# Mutating a nanobody against a bacterial Sel1 repeat protein

The starting design is a 120-residue nanobody that sets its three CDR loops against the helices of a bacterial Sel1 repeat family protein. Nothing here is measured in a lab: both the structures and the effects of mutations are computed.

Target: MEPDIDTLRAQAEQGDANAQYRLGGMYRDGTGVQQGYTEAVRWYRLAAEQGLAEAQFVLGGMYAFGGGVPQDAAEAVRWFRLAAEQGYARAQASLGLMYDTGEGVTQDDVQAHMWFNLVASRAAGRAREMAVEDRDLVARRMTAAQLAEAQRLAREWDEAHPPEP

Starting nanobody: DVQLVESGGGLVQPGGSLRLSCAASGDRIIFIRMGWYRQAPGKQRELVATIVRGDYIEYADSVKGRFTISRDNAKNTVYLQMNSLRPEDTAVYYCNARTGFFFRDEDEYWGQGTLVTVSS

Here is the predicted structure of the unmutated complex.
Amino acid sequence: MEPDIDTLRAQAEQGDANAQYRLGGMYRDGTGVQQGYTEAVRWYRLAAEQGLAEAQFVLGGMYAFGGGVPQDAAEAVRWFRLAAEQGYARAQASLGLMYDTGEGVTQDDVQAHMWFNLVASRAAGRAREMAVEDRDLVARRMTAAQLAEAQRLAREWDEAHPPEP
Amino acid sequence: DVQLVESGGGLVQPGGSLRLSCAASGDRIIFIRMGWYRQAPGKQRELVATIVRGDYIEYADSVKGRFTISRDNAKNTVYLQMNSLRPEDTAVYYCNARTGFFFRDEDEYWGQGTLVTVSS
Repeated sequence: MEPDIDTLRAQAEQGDANAQYRLGGMYRDGTGVQQGYTEAVRWYRLAAEQGLAEAQFVLGGMYAFGGGVPQDAAEAVRWFRLAAEQGYARAQASLGLMYDTGEGVTQDDVQAHMWFNLVASRAAGRAREMAVEDRDLVARRMTAAQLAEAQRLAREWDEAHPPEP
Repeated sequence: DVQLVESGGGLVQPGGSLRLSCAASGDRIIFIRMGWYRQAPGKQRELVATIVRGDYIEYADSVKGRFTISRDNAKNTVYLQMNSLRPEDTAVYYCNARTGFFFRDEDEYWGQGTLVTVSS
């Protein structure tokens, strides 16, 4: 049984990042509270500022859509990057898409391929399949030199961030 | 909630044409990638065509030159024009949409499917 909303709110107000993340989700969806994207962003931001990768990812998405905040692709990229650097695969895929399209960052096939390739190497199931599809689409418009650079960057990132035991 | 609704399926003779539509509805959502997949009985779902932000279009080899994917930004709708249909194109066709921005926990959405039958 999950704690009731009063218990969750008390934990969130005391600074528990996971409670803040869950409470933000409840406001986003209108579960046990009246739906409110502005209130969702407030709680997600508190959790994201504490480094919770899931919250950083969702906050990035809310900026990308303008949900509860004015739409801001550059701010979305900033939050996605923070989560991506922690190895959060959905944020890595999102960051790859932002580079692929030039949303919030200067378009960059090398960066897009690198991030998709990291997801493809570490994820499983449908997430891996989507990353492989996206990576290969970007690769079709890259030179051999660009592809080698992207592969080198992915190796360097992977070596700097060994998987948790 | 986000919903993808396909239409335009049906029964057609070999060599005929059909135009599939997929209308996206729901909250404020931007789809970076939209596409069509198909699944014949007893087979795995396979990619037919995908359109990435309108700039990049990819087709399965089996449909190149016969199928055309397009989108109408004003209607938030993606289309698949299917020409020169063959019996092996018989399948349930599913609309697929992906967002790189998560308002919700889902990053991929599927329609319920529309049946295309190509037979004499």

Numbering runs sequentially along each chain, with no antibody scheme. Residues belong to the nanobody unless marked as the target's.

Ile29 and Ile30 in CDR1, with Thr99, Phe101 and Phe103 in CDR3, gather around target Phe65. Nearby, Arg33 and Arg98 form salt bridges with target Asp134, and Arg53 pairs with target Glu103.

## Round 1: Ile29Val, Thr99Asn, Asp107Asn

Problem: What happens with a shorter CDR1 side chain and two asparagines in CDR3?

Solution: Predicted binding is unchanged. Ile29 and Thr99 lie against target Phe65, while their replacements make no lasting contact, so that packing appears dispensable. Position 107 only grazes the target either way. The start remains the running best.

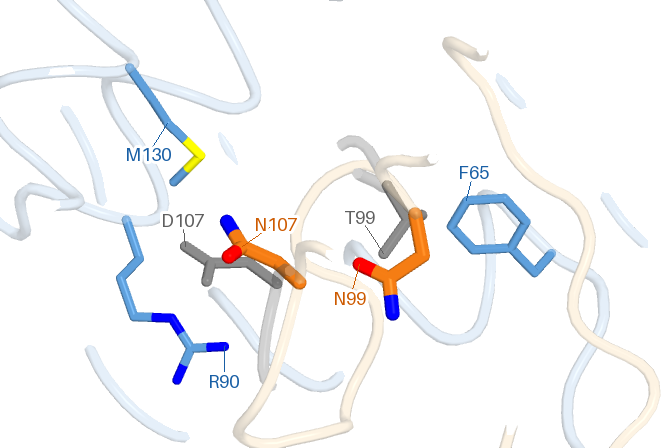
Asp107Asn and Thr99Asn near target Phe65, Arg90 and Met130, with old side chains gray, new ones orange and target residues blue. The close-ups each come from a single predicted structure, whose polar contacts are dashed; some don't hold up in repeat predictions, and the text doesn't count them.

## Round 2: Phe102Leu, Arg104Gln

Problem: Does CDR3 need this ring and this charge?

Solution: Predicted binding holds steady. Leu102 gives up the packing on target Phe57, and position 104 stays peripheral. Phe103 gains contact with target Arg28, which may compensate. Neither mutation is kept.

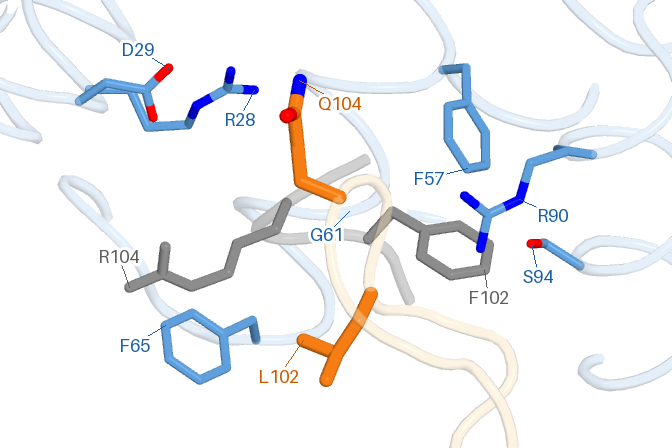
Phe102Leu and Arg104Gln near target Arg28, Phe57 and Arg90.

## Round 3: Arg33Tyr, Arg53Ser, Arg104Tyr

Problem: What follows from replacing an arginine in each CDR?

Solution: This is a predicted loss, and the variant has no reliable pose. Neutral residues cannot reproduce the salt bridges from Arg33 to target Asp134 and Arg53 to target Glu103, a plausible but unisolated cause. The start stays.

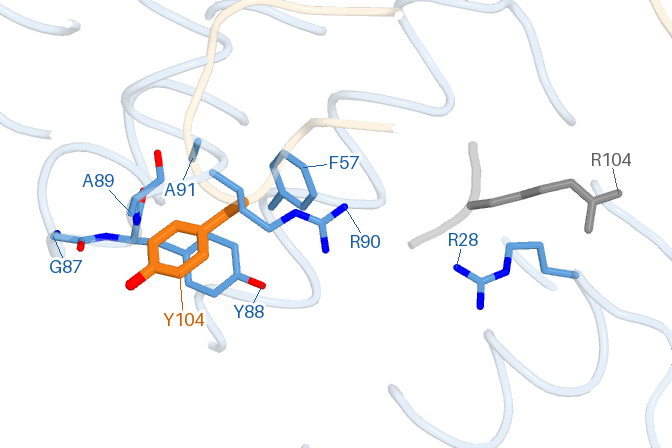
Arg104Tyr, overlaid on the earlier pose, near target Arg28, Phe57 and Arg90.

## Round 4: Arg53Pro, Tyr56Gln, Phe101Val

Problem: How do smaller side chains fare in CDR2 and CDR3?

Solution: Predicted binding is about the same, so nothing carries forward. Pro53 drops the bridge to target Glu103, and Gln56 loses the hydrogen bond to target Arg141. Val101 keeps target Phe65 but no longer packs against target Ala64, Phe80 or Met98. The contacts don't explain why so much can go.

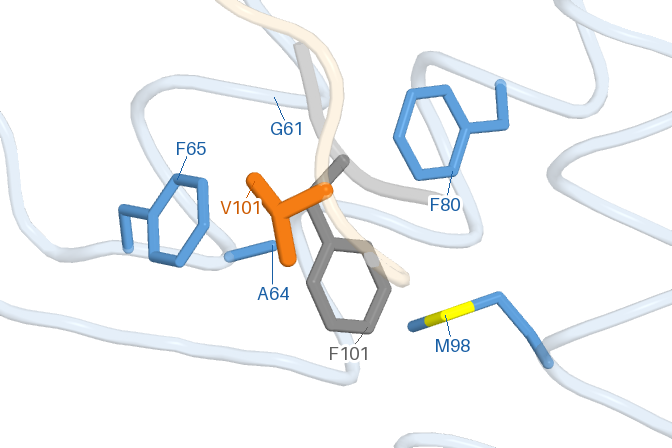
Phe101Val beside target Ala64, Phe65, Phe80 and Met98.

## Round 5: Ile32Leu, Arg53Pro, Asp105Gly

Problem: How does Arg53Pro do with new partners in CDR1 and CDR3?

Solution: Predicted binding is reduced, with no trustworthy pose. Since round 4 tolerates Pro53, suspicion shifts toward Ile32, which rests on target Leu97, and Asp105, which pairs with target Arg28. The start remains the running best.

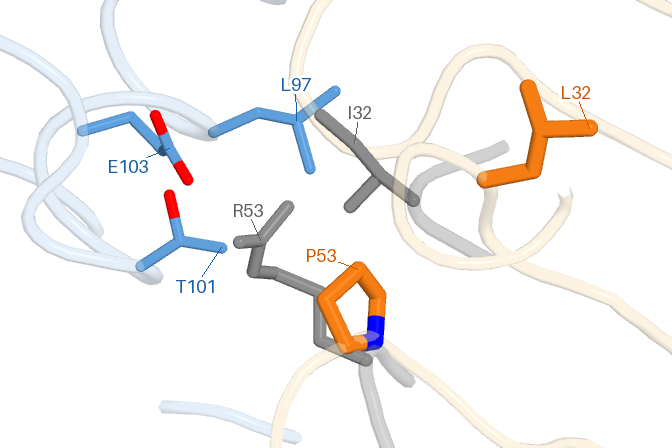
Arg53Pro and Ile32Leu, overlaid on the earlier pose, near target Leu97, Thr101 and Glu103.

## Round 6: Tyr56Arg, Gly100Pro

Problem: What do a positive charge in CDR2 and a proline in CDR3 do?

Solution: They give a large predicted gain and become the running best. Where Tyr56 leans on target Arg141, Arg56 forms a salt bridge and a hydrogen bond with target Asp100, despite the like charge nearby.

Pro100 keeps glycine's backbone hydrogen bond to target Ser94 and takes over from Phe101 against target Phe80 and Met98. Its ring suits this hydrophobic patch and may stiffen the loop. Ile30 also gains target Gln71. Neither mutation can be credited alone.

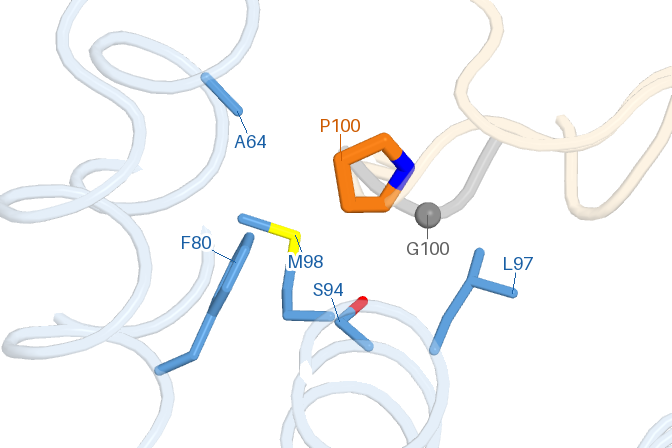
Gly100Pro among target Phe80, Ser94, Leu97 and Met98.

## Round 7: Val52Thr, Glu58Asp, Phe103Tyr

Problem: Do conservative swaps in CDR2 and CDR3 matter?

Solution: Predicted binding is improved, and all three join the running best. Thr52 still sits against target Thr101, and Asp58 still pairs with target Arg141. Tyr103 keeps target Phe65 but loses target Arg28, while Pro100 leaves target Phe80. These contacts offer no clear reason for the gain.

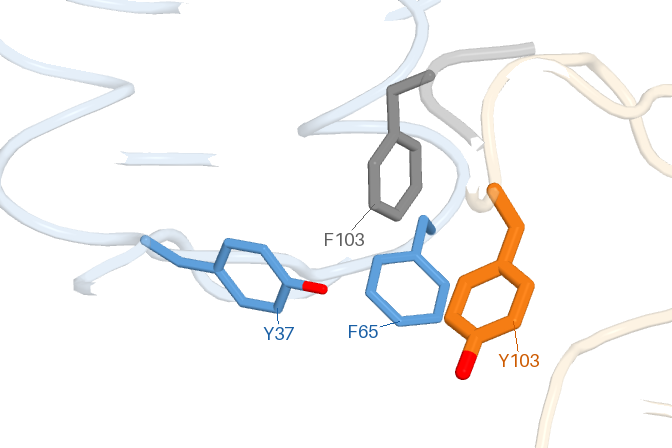
Phe103Tyr near target Tyr37 and Phe65, with the old binder overlaid on the new pose.

## Round 8: Ile29Ser, Phe101Tyr

Problem: What does a new hydroxyl in both CDR1 and CDR3 bring?

Solution: The pair brings a predicted loss and is dropped. Position 29 has no stable contact either way. Phe101 only skims the target, whereas Tyr101 packs against target Leu97 and Phe116 and hydrogen-bonds to target Asp134. However, the pose shifts, and Arg33 loses its bridge to target Asp100. The new contacts may come at the expense of better ones.

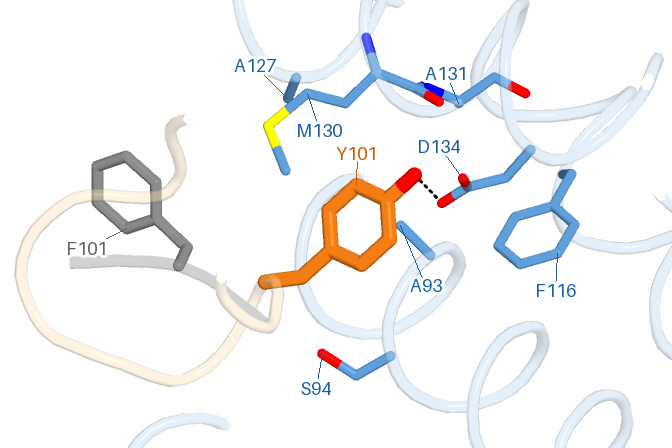
Phe101Tyr near target Phe116, Met130 and Asp134, with the old binder overlaid on the new pose.

## Round 9: Arg33Lys, Arg98Ser, Thr99Asn

Problem: What if lysine enters CDR1 and small polar residues enter CDR3?

Solution: Predicted binding falls sharply, and the running best stands. Lys33 holds target Asp134 but lets go of target Asp100 and Leu137. Ser98 loses arginine's bridge to target Asp134 and its packing on target Leu97. Thr99Asn is tolerated in round 1, so the arginines are likelier causes.

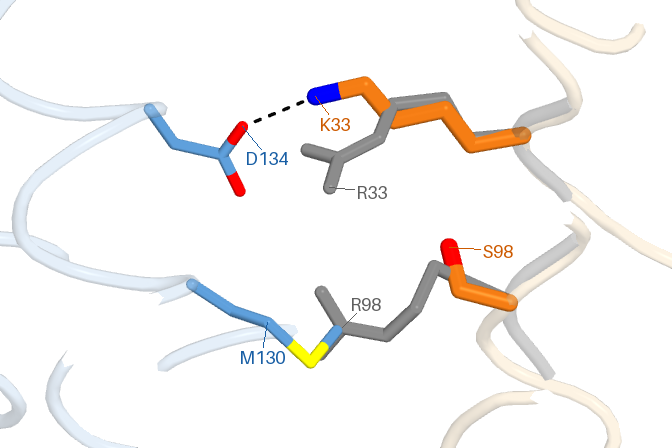
Arg33Lys and Arg98Ser near target Met130 and Asp134, with the old binder overlaid on the new pose.

## Round 10: Arg56Tyr, Phe102Pro

Problem: What if tyrosine returns to CDR2 while CDR3 takes another proline?

Solution: Predicted binding is unchanged, and neither mutation is kept. Tyr56 gives up the bonds to target Asp100, while Asp58 gains a bridge to target Arg140. Position 102 stays marginal. This hints that Pro100 matters more than Arg56 in round 6.

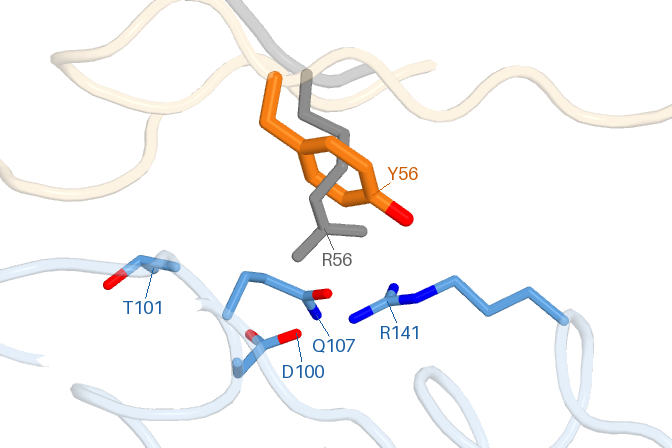
Arg56Tyr beside target Asp100, Gln107 and Arg141.

## Round 11: Arg33Lys, Arg56Trp, Phe101Thr

Problem: How does Arg33Lys fare with a bulkier CDR2 and a slimmer CDR3?

Solution: There is no real change in predicted binding, so the running best stays. Lys33 now pairs with target Asp100 instead of target Asp134. Trp56 trades its salt bridge for packing on target Arg141, and Thr101 contributes little. Lysine can evidently serve here, which points toward Arg98Ser in round 9.

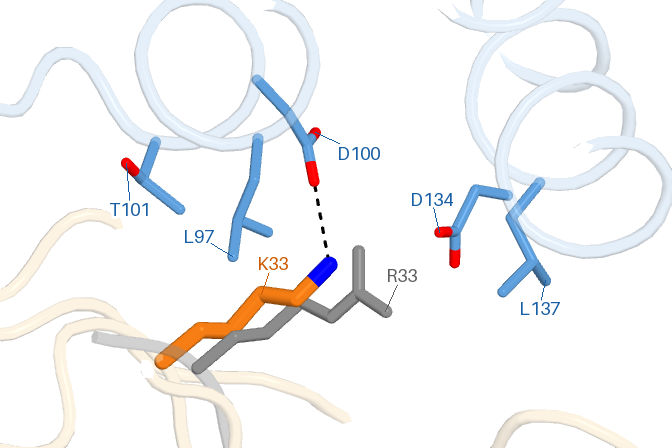
Arg33Lys among target Asp100, Thr101, Asp134 and Leu137.

## Round 12: Arg33Ser, Thr50Arg, Arg98Ile

Problem: Can an arginine in CDR2 substitute for those in CDR1 and CDR3?

Solution: The variant takes a large predicted loss and is discarded. Ser33 loses contact, and Ile98 settles on target Met130 with no charge to offer. Arg50 does reach target Asp134, but the pose moves and Ile32 leaves target Thr101 and Glu103. Where the charge comes from seems to matter.

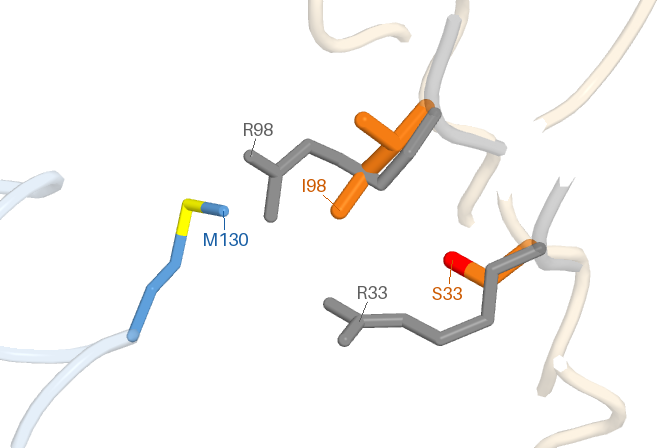
Arg33Ser and Arg98Ile with target Met130, the old binder overlaid on the new pose.

## Round 13: Ile30Leu, Phe102Leu, Tyr103Val

Problem: What happens with leucine in CDR1 and aliphatic residues replacing CDR3 rings?

Solution: Predicted binding is reduced, leaving the running best in place. Leu30 loosens the contact with target Gln71, and Val103 no longer reaches target Phe65. Round 2 tolerates Leu102, so positions 30 and 103 are the likelier causes.

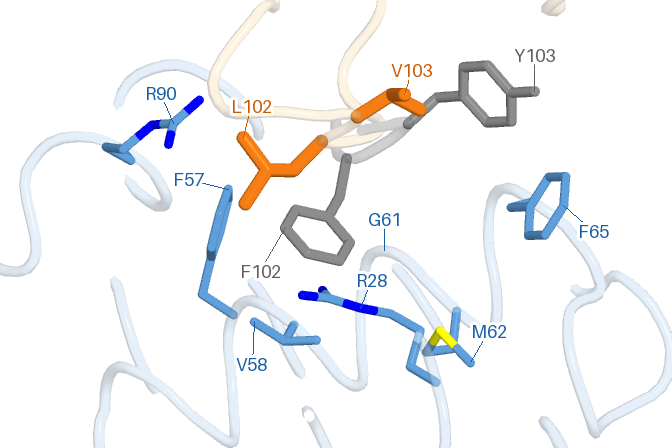
Phe102Leu and Tyr103Val near target Arg28, Phe57 and Phe65.

## Round 14: Arg33Gln, Arg53Pro, Phe102Gly

Problem: What follows from neutralizing arginines in CDR1 and CDR2 and adding glycine to CDR3?

Solution: A large predicted loss results, with no dependable pose, and the variant is dropped. Positions 53 and 102 accept changes in other rounds. That implicates Gln33, which cannot form salt bridges with target Asp100 and Asp134, though glycine may also loosen the loop.

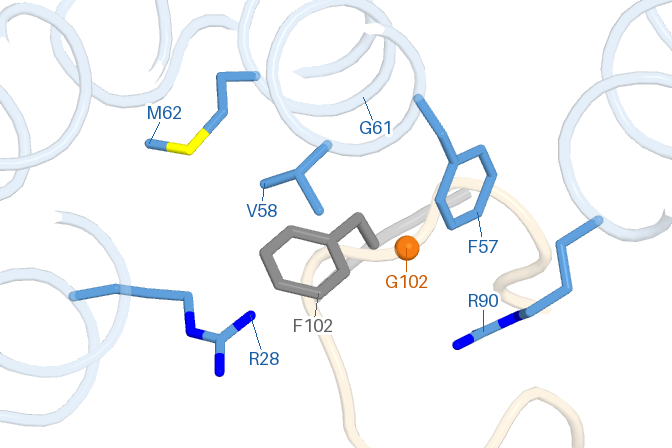
Phe102Gly near target Arg28, Phe57 and Arg90.

## Round 15: Arg56Gln, Asp105Glu

Problem: What do a neutral amide in CDR2 and a longer acid in CDR3 do?

Solution: Predicted binding drops steeply, and neither is kept. Gln56 loses the bonds to target Asp100, but so do the tolerated tyrosine and tryptophan. Glu105 gains a bridge to target Arg90, while Pro100 loses its hydrogen bond to target Ser94. A displaced CDR3 may be responsible, although round 4 loses that bond without penalty.

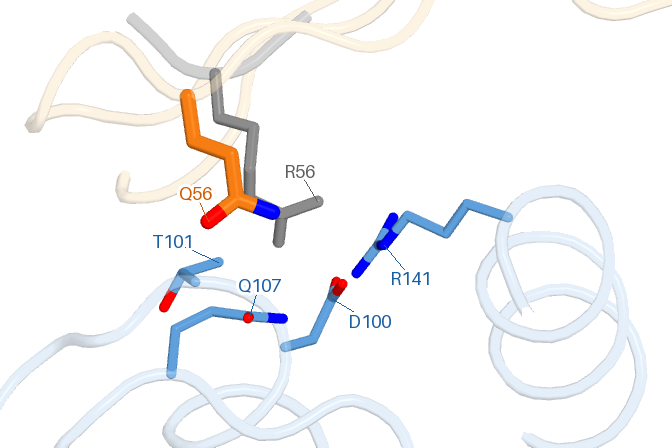
Arg56Gln beside target Asp100, Gln107 and Arg141.

## The resulting design

The overall best is the round 7 design, carrying Val52Thr, Tyr56Arg, Glu58Asp, Gly100Pro and Phe103Tyr. Its predicted binding is far better than the start's, and the modelled interface is moderately confident.

Final nanobody: DVQLVESGGGLVQPGGSLRLSCAASGDRIIFIRMGWYRQAPGKQRELVATITRGDRIDYADSVKGRFTISRDNAKNTVYLQMNSLRPEDTAVYYCNARTPFFYRDEDEYWGQGTLVTVSS

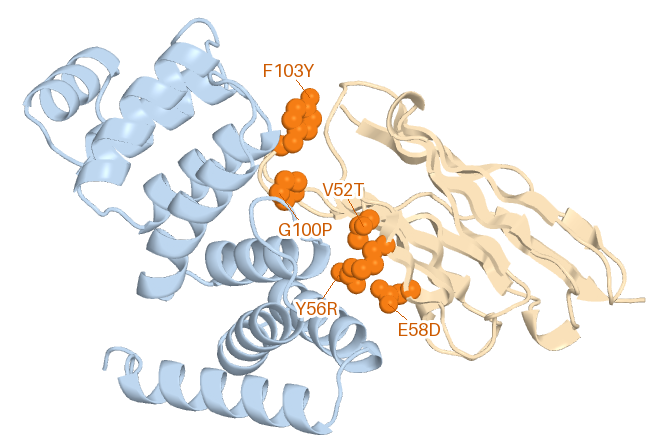
The final complex, with the target pale blue, the binder pale orange and mutated side chains as orange spheres.

## What this target wants

The predictions favor positive charge facing target Asp100 and Asp134: arginine or sometimes lysine at position 33, and arginine at 98. Every variant that neutralizes either position fares worse, though always alongside other mutations.

They also favor proline at 100 against target Ser94 and Met98, an aromatic ring at 103 on target Phe65, and isoleucines at 30 and 32 against target Gln71 and Leu97. In CDR2, Thr52 and Asp58 belong to a favored combination, with the acid facing target Arg141, and position 56 accepts arginine or a large aromatic.

Positions 53 and 102 are more forgiving, and 101 accepts smaller side chains. The predictions argue for caution with tyrosine at 101, with replacing Asp105, and with any new contact that pulls the nanobody out of its pose.